Side-chain recognition between a nanobody and the B3 protein At5g54067

The target was the B3 domain-containing protein At5g54067, from the Brassicaceae; the sequence used may represent a single domain of it. Its site consisted of several strands and neighboring loops, where aromatic and aliphatic side chains lay among charged ones. The binder was a nanobody (VHH). Every complex described here was modelled, and every binding outcome was a prediction drawn from those models, not a measurement.

Target sequence: MNYNDPLEPAMIITKVLSKSDIVGNVVLPKAEVMSVLTRMNVNDQDLLNGVEVQVDDIMEDDLYTVTLKVSGIDKPKYYFGTGWSTMKHSLDLSEGDVLKLYWSHLDNKFVVLNFQYSVLPLMIPV

Starting nanobody: QVKLEESGGGSVQAGGSLRLSCAASGHIFRERIMGWFRQVPGKEREGVARIFAAVGFTWYADSVRDRFTISQDNAKNTVYLQMNSLKLEDTAIYYCTLKYIDRGPRGGKLEVWGQGTQVTVSS

Predicted structure:
């Protein structure tokens, strides 16, 4: 039995990371970013200056601040500028990895969905 | 307080199937991660599958990919683990988990584990 929440394609950004995304700023898929921007109440003019957004890694309880920017008007590229290097290093992201982000309009933040399967400490439920 | 109630464990022959259920009760937010871990006594717990409830994204351990399926019924705050083509090495205690962080003014961290349910696969 599978259940899909129908709201959520409009709130997701998925990027297969290229070498340039790792060595420089990550360029995000235009269509997905534009869809999320509608939910953020943010326009391209705001992005020319840069908009600080939070990215929450719920599993590791880590919170990142990155700047979402656009490169210009004619052939816009949407990317994370400031803060991307810290986030990619902390998440141990490499070329070929998939970055998945969900926009939470209730908390006005991205949730990063890059879970690693890890061995948890031997803890018994309380 | 959130509680998890697991069911569906038991014994089955290799190649068989089982379906685990985990019902969450209490105040449950859409933006939660639920999942399953398993543990053979004396060994470290390992993640089996997770689902992000808000959008239904799933993750699987390589050892169970293509054999296990995690799914959800959000109206019942329940997740399911369908386990097909079971192998002897799938024998373990399976724990349901729920994790959520609410960063709002009355927010907090929530991480809950079920009591565990035994799955035994025999030849």
């Amino acid at each position: 039995m599978n259940y899909n929440d129908p709201l959520e394609p409009a709130m997701i950004i998925t990027k297969v990371l290229s070498k340039s995304d790792i060595v420089g700023n990550v360029v995000l898929p235009k269509a997905e970013v534009m869809s999320v921007l509608t939910r953020m109440n943010v326009n391209d003019q705001d992005l020319l200056n840069g908009v600080e957004v939070q990215v929450d890694d719920i599993m590791e309880d880590d919170l990142y601040t990155v700047t979402l920017k656009v490169s210009g008007i004619d052939k816009p590229k949407y990317y994370f500028g400031t803060g991307w290097s810290t986030m990619k290093h902390s998440l141990d992201l490499s070329e070929g990895d998939v970055l998945k982000l969900y926009w939470s309009h209730l908390d006005n933040k991205f949730v990063v969905l890059n879970f690693q399967y890890s061995v948890l400490p031997l803890m018994i439920p309380v | 307080q959130v509680k998890l109630e697991e069911s569906g464990g038991g014994s089955v022959q290799a190649g068989g199937s089982l379906r685990l259920s985990c019902a969450a009760s209490g105040h449950i937010f859409r933006e939660r991660i639920m999942g399953w871990f398993r543990q053979v006594p004396g060994k470290e717990r390992e993640g089996v599958a997770r689902i992000f409830a808000a959008v239904g994204f799933t993750w699987y351990a390589d050892s169970v990919r293509d054999r296990f399926t995690i799914s959800q019924d959000n109206a019942k705050n329940t997740v399911y683990l369908q386990m097909n083509s079971l192998k002897l090495e799938d024998t373990a205690i399976y724990y349901c988990t729920l994790k959520y962080i609410d960063r709002g003014p009355r927010g907090g961290k929530l991480e809950v584990w079920g009591q565990g349910t035994q799955v035994t696969v025999s030849s």

Residues are numbered sequentially along each chain, not by an antibody scheme. Substitutions always refer to the binder, and each round applied them to the current lead, initially the starting nanobody.

1. R30K/W59Y/R103K made the modelled interaction much weaker. In the starting binder, R30 of CDR1 had formed a salt bridge with target D5, and R103 of CDR3 had paired with target D56 and D61. W59 of CDR2 had rested against target L113, F115 and Y117 and hydrogen-bonded to the L113 backbone. The variant could not be placed reliably, so it was unclear which of these seemingly conservative substitutions mattered.

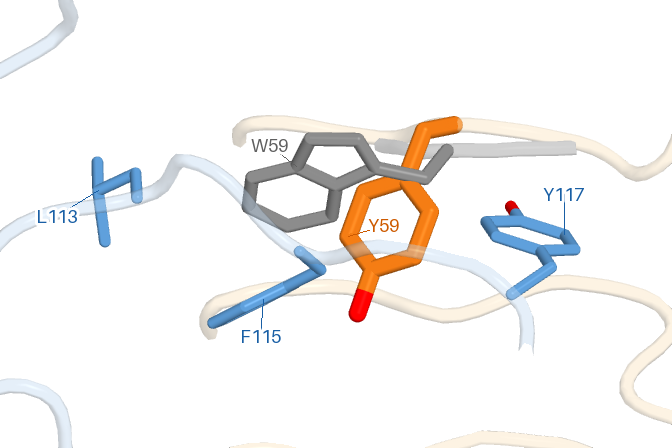
W59Y overlaid on the earlier pose near target L113, F115 and Y117, with the old side chain gray, the new one orange and target residues blue. The close-ups each come from a single predicted structure, whose polar contacts are dashed; the text follows the consensus of the predictions, so the two can differ.

2. With A54V/K99L/R103K, the nanobody was predicted to bind more weakly. A54 of CDR2 had touched target Y102, while K99 of CDR3 had hydrogen-bonded to the backbone of target I58 and M59. Leucine's side chain cannot donate such bonds, and lysine lacks arginine's broad guanidinium group for engaging carboxylates. Either loss may have contributed, but the model gave no dependable arrangement to inspect.

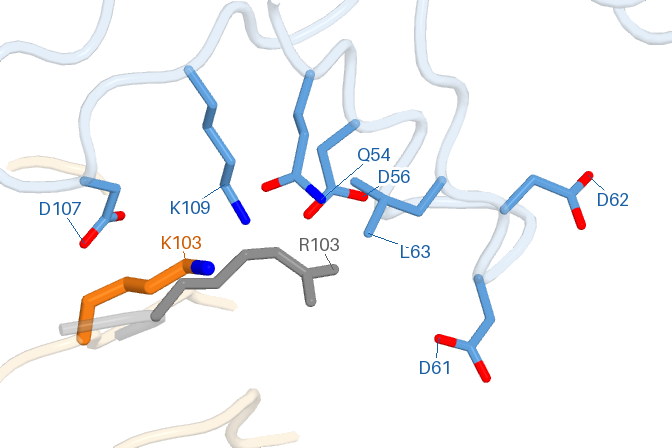
R103K near target D56, D61 and L63.

3. I33V/K99L/R103D greatly weakened the modelled interaction. I33 of CDR1 had nestled against target I58, M59 and F115, and valine offered less reach. Binder position 99 again lost its amine, while aspartate at 103 put a negative charge where arginine had faced target D56 and D61. Repulsion was a plausible cost, although the variant's placement was uncertain.

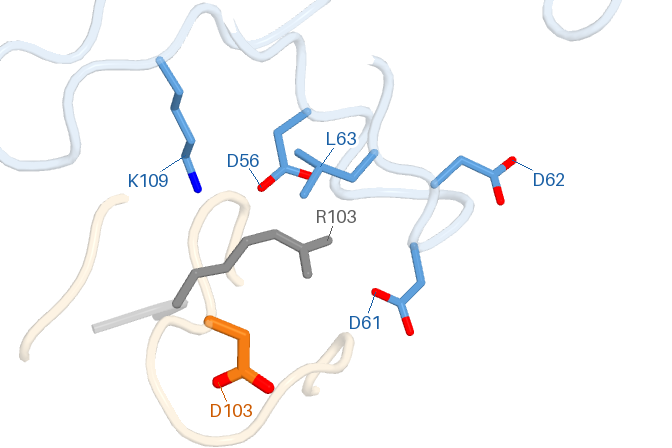
R103D overlaid on the earlier pose beside target D56, D61 and L63.

4. The E31H/V55W/W59L variant was predicted to bind much more weakly. E31 of CDR1 had hydrogen-bonded to target Y102 and S104, and V55 of CDR2 had fitted against target E8, I12 and Y102. No trustworthy pose emerged. Removing the carboxylate, crowding position 55 with tryptophan and losing the indole of binder W59 were all possible causes.

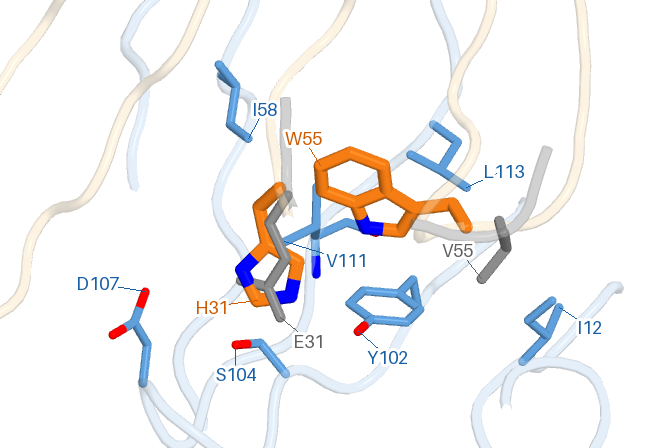
V55W and E31H overlaid on the earlier pose near target I12, Y102 and S104.

5. V55I/I101V/E111N strengthened the modelled interaction, and the variant became the current lead. In a shifted pose, binder I55 kept contact with target I12 and Y102 but left E8, and binder F57 moved off I12. V101 of CDR3 stayed against target I58, gave up D61 and gained a backbone hydrogen bond to target K109. Binder position 111 had no persistent contact before or after. The aliphatic side chains may have been better matched to their remaining, less polar partners, though no single substitution could be credited.

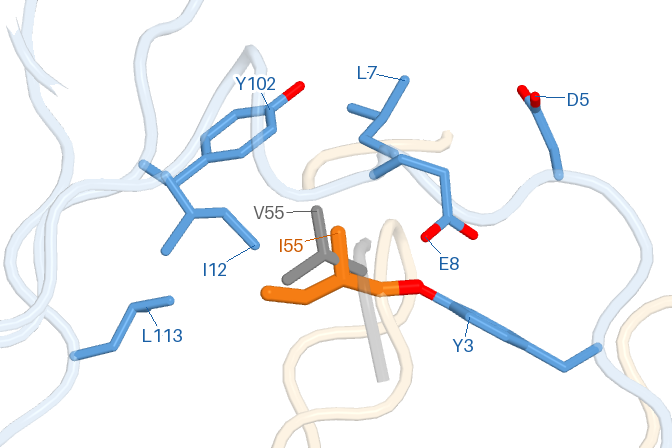
V55I among target E8, I12 and Y102.

6. R50I/K99F/D102Y was predicted to bind more weakly than the new lead. In CDR2, I50 kept the arginine's contact with target F115 but lost M59. Binder F99 met target M123, abandoning the lysine's packing against I58 and its hydrogen bond to the M59 backbone. In CDR3, Y102 lay against target L106 and D107, relieving a close approach of negative charges. The pose changed and binder I33 also left target I58 and M59, suggesting that release of this loop outweighed any gains.

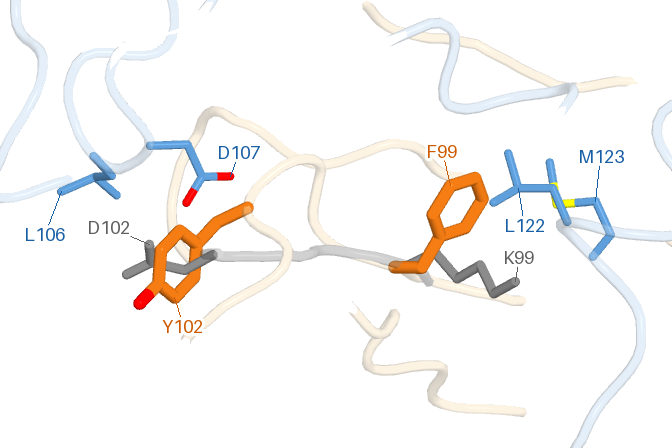
K99F and D102Y with target L106, D107 and M123, the old binder overlaid on the new pose.

7. After A54P/D102H/K109R, the modelled interaction grew stronger, and these substitutions were carried forward. Binder P54 settled against target Y102, which alanine had only grazed in the preceding lead. Binder H102 packed against and hydrogen-bonded to target D107, replacing an aspartate that had probably repelled it. Binder R109 retained the salt bridge to target D61 and reached D56 and I58 as well, despite approaching the positive target K109. As the pose adjusted, binder V101 gained target V111 and binder R103 left target L63. Better charge matching was a likely contributor to the joint gain.

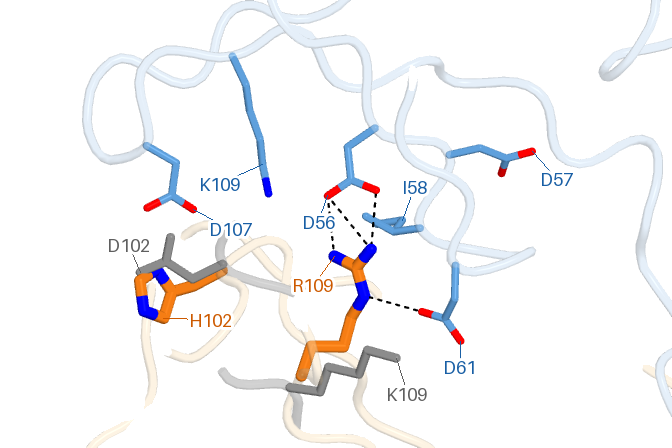
K109R and D102H with target D56, D61 and D107, the old binder overlaid on the new pose.

8. R30T/F57A/R109Y gave a weaker modelled interaction. In the current lead, binder R30 had made a salt bridge with target E8 and a hydrogen bond to Y102, while F57 of CDR2 had covered target K100, L113 and F115. Neither smaller replacement held a lasting contact in the altered pose. Binder Y109 still lay against target D56, I58 and D61 and hydrogen-bonded to D56, but a neutral phenol could not preserve the salt bridges.

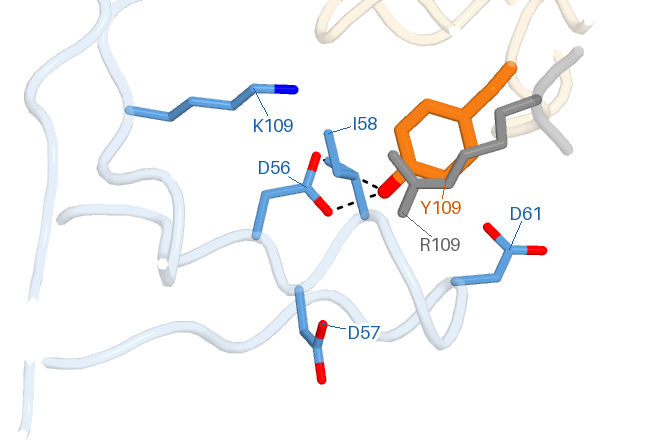
R109Y beside target D56, I58 and D61.

9. Much weaker binding was predicted for F52Y/F57P/W59R. These CDR2 aromatics had together covered target K100, Y102, L113 and F115, with binder F52 against Y102 and L113. Proline removed an aromatic ring and constrained the backbone, while arginine and the tyrosine hydroxyl added polarity. This probably spoiled a largely nonpolar fit, but the complex was too uncertain to show how.

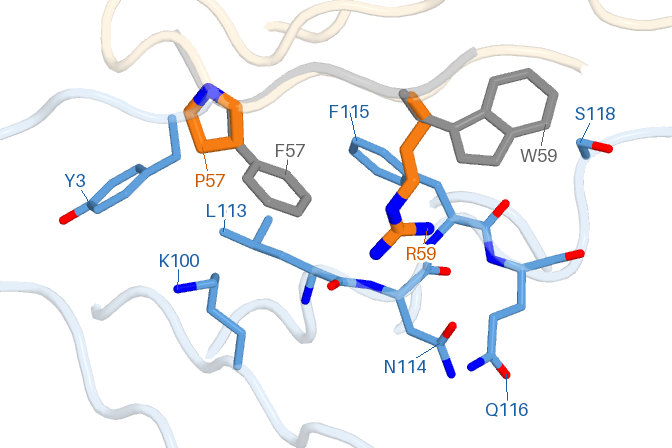
W59R and F57P overlaid on the earlier pose near target K100, L113 and F115.

10. E31S/K99R/R109K left the modelled interaction much weaker. Binder E31 had bonded to target Y102 and S104, binder K99 to the target I58 backbone and D61, and binder R109 to target D56 and D61. The variant had no well-defined pose. Serine may have been too short to replace glutamate, and exchanging lysine and arginine preserved charge while altering reach and hydrogen-bond geometry.

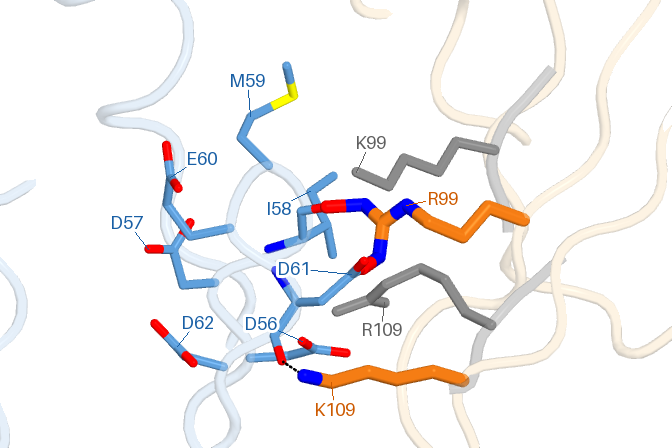
K99R and R109K alongside target D56, I58, M59 and D61.

11. The nanobody carrying F52L/G56S/T58S, all in CDR2, was predicted to bind more weakly. Binder L52 reached target Y102 but no longer L113, and neither serine engaged the target consistently. The binder shifted, its R30 and P54 losing target Y102 and its F57 losing target F115. New contacts from binder E44 to target L120 and binder W59 to target Y117 apparently did not compensate. The phenyl ring at 52 may have helped seat its neighbors.

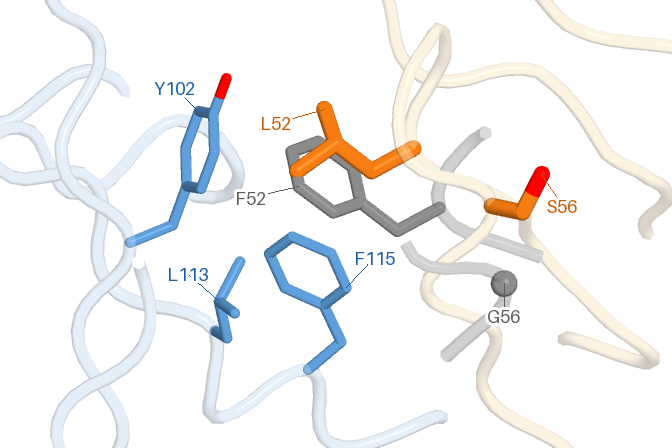
F52L and G56S near target Y102, L113 and F115.

12. R50F/G56N/F57Y was predicted to bind more tightly and became the current lead. Binder F50 lay against target M59 as arginine had, binder Y57 kept target K100, L113 and F115, and binder N56 made no stable contact. Elsewhere, binder V101 regained target I58. A phenyl ring may have suited methionine better than a charged side chain did, but such similar contacts did not clearly explain the gain.

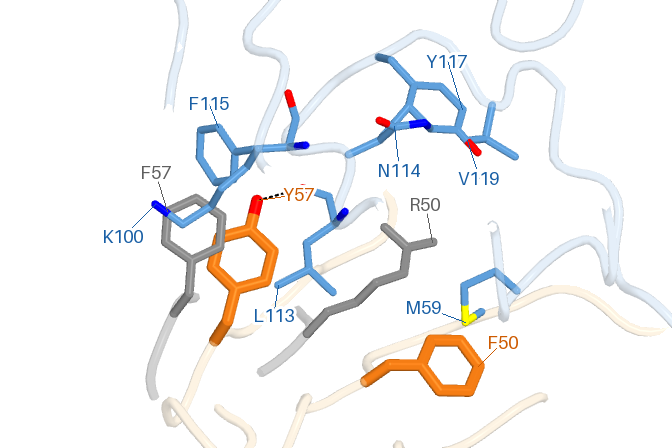
F57Y and R50F with target M59, K100, L113 and F115.

13. With E31Q/Y57I/R109N, the modelled interaction became much weaker. Binder Q31 lay against target L7 in a shifted pose, without glutamate's hydrogen bonds to Y102 and S104. Binder I57 exchanged target F115 for I12, and binder N109 merely brushed target I58, forfeiting the salt bridges to D56 and D61. Binder P54 and I55 also left target Y102. Binder R103 picked up target D61, apparently too little to offset losses on both the aromatic and acidic patches.

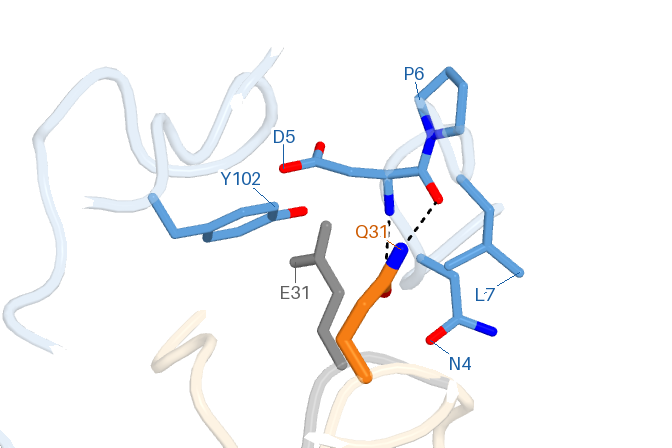
E31Q near target L7 and Y102, the old binder overlaid on the new pose.

14. E31A/Y100M/H102I was predicted to bind far more weakly. Binder A31 could not hydrogen-bond to target Y102 and S104, and binder I102 lost histidine's hold on target D107. Position 100 of CDR3 only skimmed target I58 with either side chain. The pose moved, and binder K99 lost its bonds to the target I58 and M59 backbone and to D61. Removing polar anchors thus seemed to disturb even a residue that had not been changed.

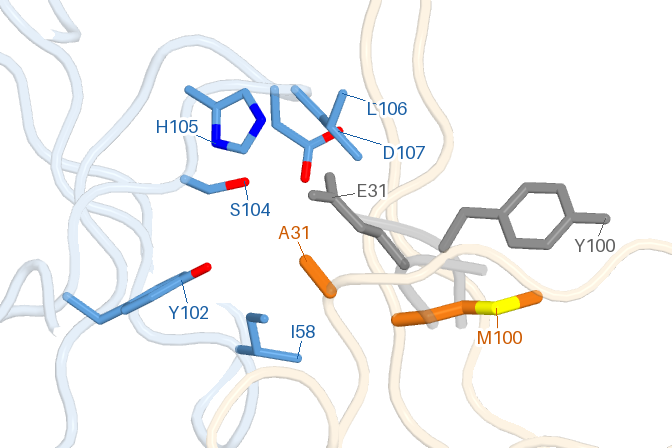
E31A and Y100M with target I58, Y102, S104 and D107.

15. E31Y/F50M/Y100S weakened the modelled interaction. Binder Y31 kept a hydrogen bond to target Y102 and touched L106, but lost S104. Binder M50 contacted target F115 as well as M59, while binder S100 stayed marginal. Although the overall pose held, binder P54 left target Y102 and binder K99 lost its hydrogen bonds to the target backbone. Extra nonpolar contact appeared a poor exchange for these directional bonds.

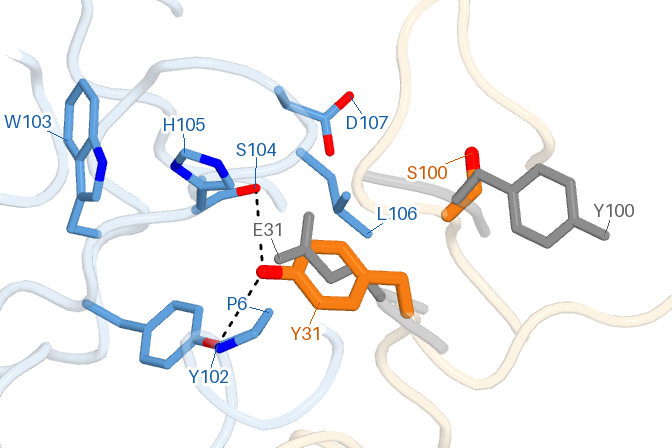
E31Y and Y100S with target Y102, S104 and L106.

16. For F52W/I55M/Y57W, predicted binding was much weaker. Binder W52 added target V111 to its contacts, and binder W57 gained target I12 and Y102 while losing F115. Binder M55, however, left target I12 and Y102 for L7. In the shifted complex, binder E31 no longer packed against target Y102, nor binder I33 against target M59. The larger rings may have won their contacts by displacing well-seated neighbors.

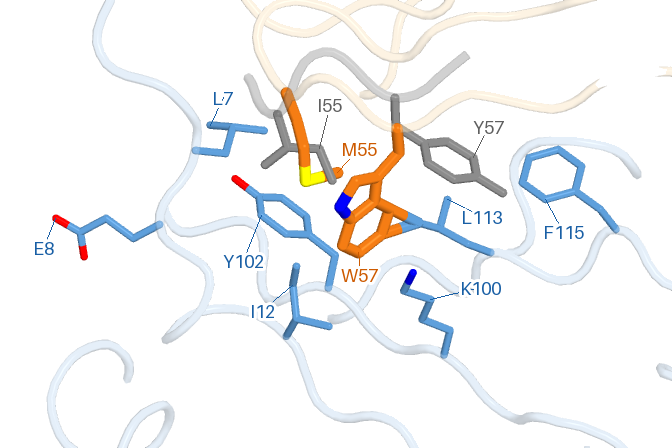
Y57W and I55M among target L7, I12, K100, Y102 and L113.

17. E31N/Y57V/H102R made the modelled interaction far weaker. Binder N31 hydrogen-bonded to target S104 and D107 but not Y102, and binder V57 scarcely reached target L113 and F115. Binder R102 left target D107 for a salt bridge with D61 and contacts with target D56, L63 and K109. The pose changed, and binder K99 lost its bonds to the target backbone. Arginine may have drawn CDR3 toward an acidic patch already served by other residues.

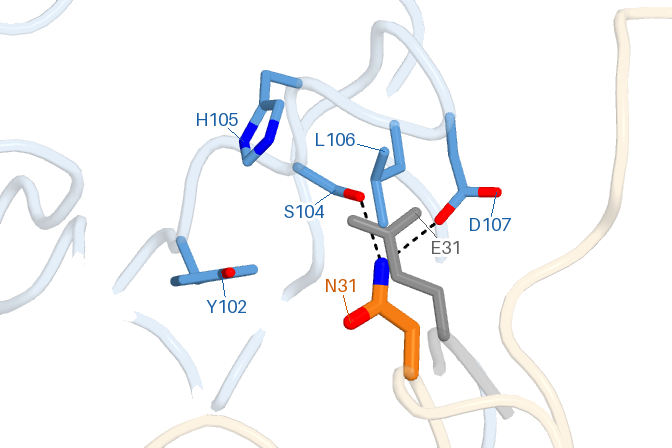
E31N beside target Y102, S104 and D107.

The best design was the lead from round 12, which combined V55I/I101V/E111N, A54P/D102H/K109R and R50F/G56N/F57Y. It was predicted to bind much more tightly than the starting nanobody, and its interface was modelled with confidence.

Final nanobody: QVKLEESGGGSVQAGGSLRLSCAASGHIFRERIMGWFRQVPGKEREGVAFIFAPINYTWYADSVRDRFTISQDNAKNTVYLQMNSLKLEDTAIYYCTLKYVHRGPRGGRLNVWGQGTQVTVSS

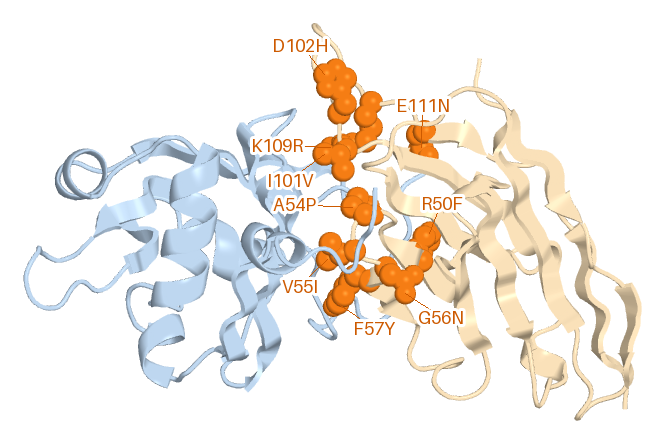
The whole final complex, with the target pale blue, the binder pale orange and side chains that differ from the start as orange spheres.

Because substitutions always came in groups, what this target wants at each position could only be inferred. The predictions favored a closely fitted, mostly nonpolar CDR2 over target I12, K100, Y102, L113 and F115. The binder supplied it with F52, a compact P54, a branched I55 and a single aromatic ring at 57, while its I33 and F50 covered the target loop at I58 and M59.

At the acidic patch of target D56 and D61, the predictions favored the positive binder residues K99, R103 and R109, with K99 also bonding to the target I58 and M59 backbone. Binder V101 fitted against target I58 and V111, and binder H102 offered a hydrogen-bond partner to target D107. Glutamate was favored at binder position 31 for linking target Y102 and S104: despite its nearness to the like charge of D107, every variant that replaced it was predicted to bind more weakly.

The predictions argued against replacing binder E31 or K99, removing positive charge opposite the acidic patch, and exchanging the rings at binder positions 52 and 57 for either aliphatic side chains or tryptophan. They favored modest refinements that kept the existing hydrogen bonds and packing largely in place over new contacts gained at their expense.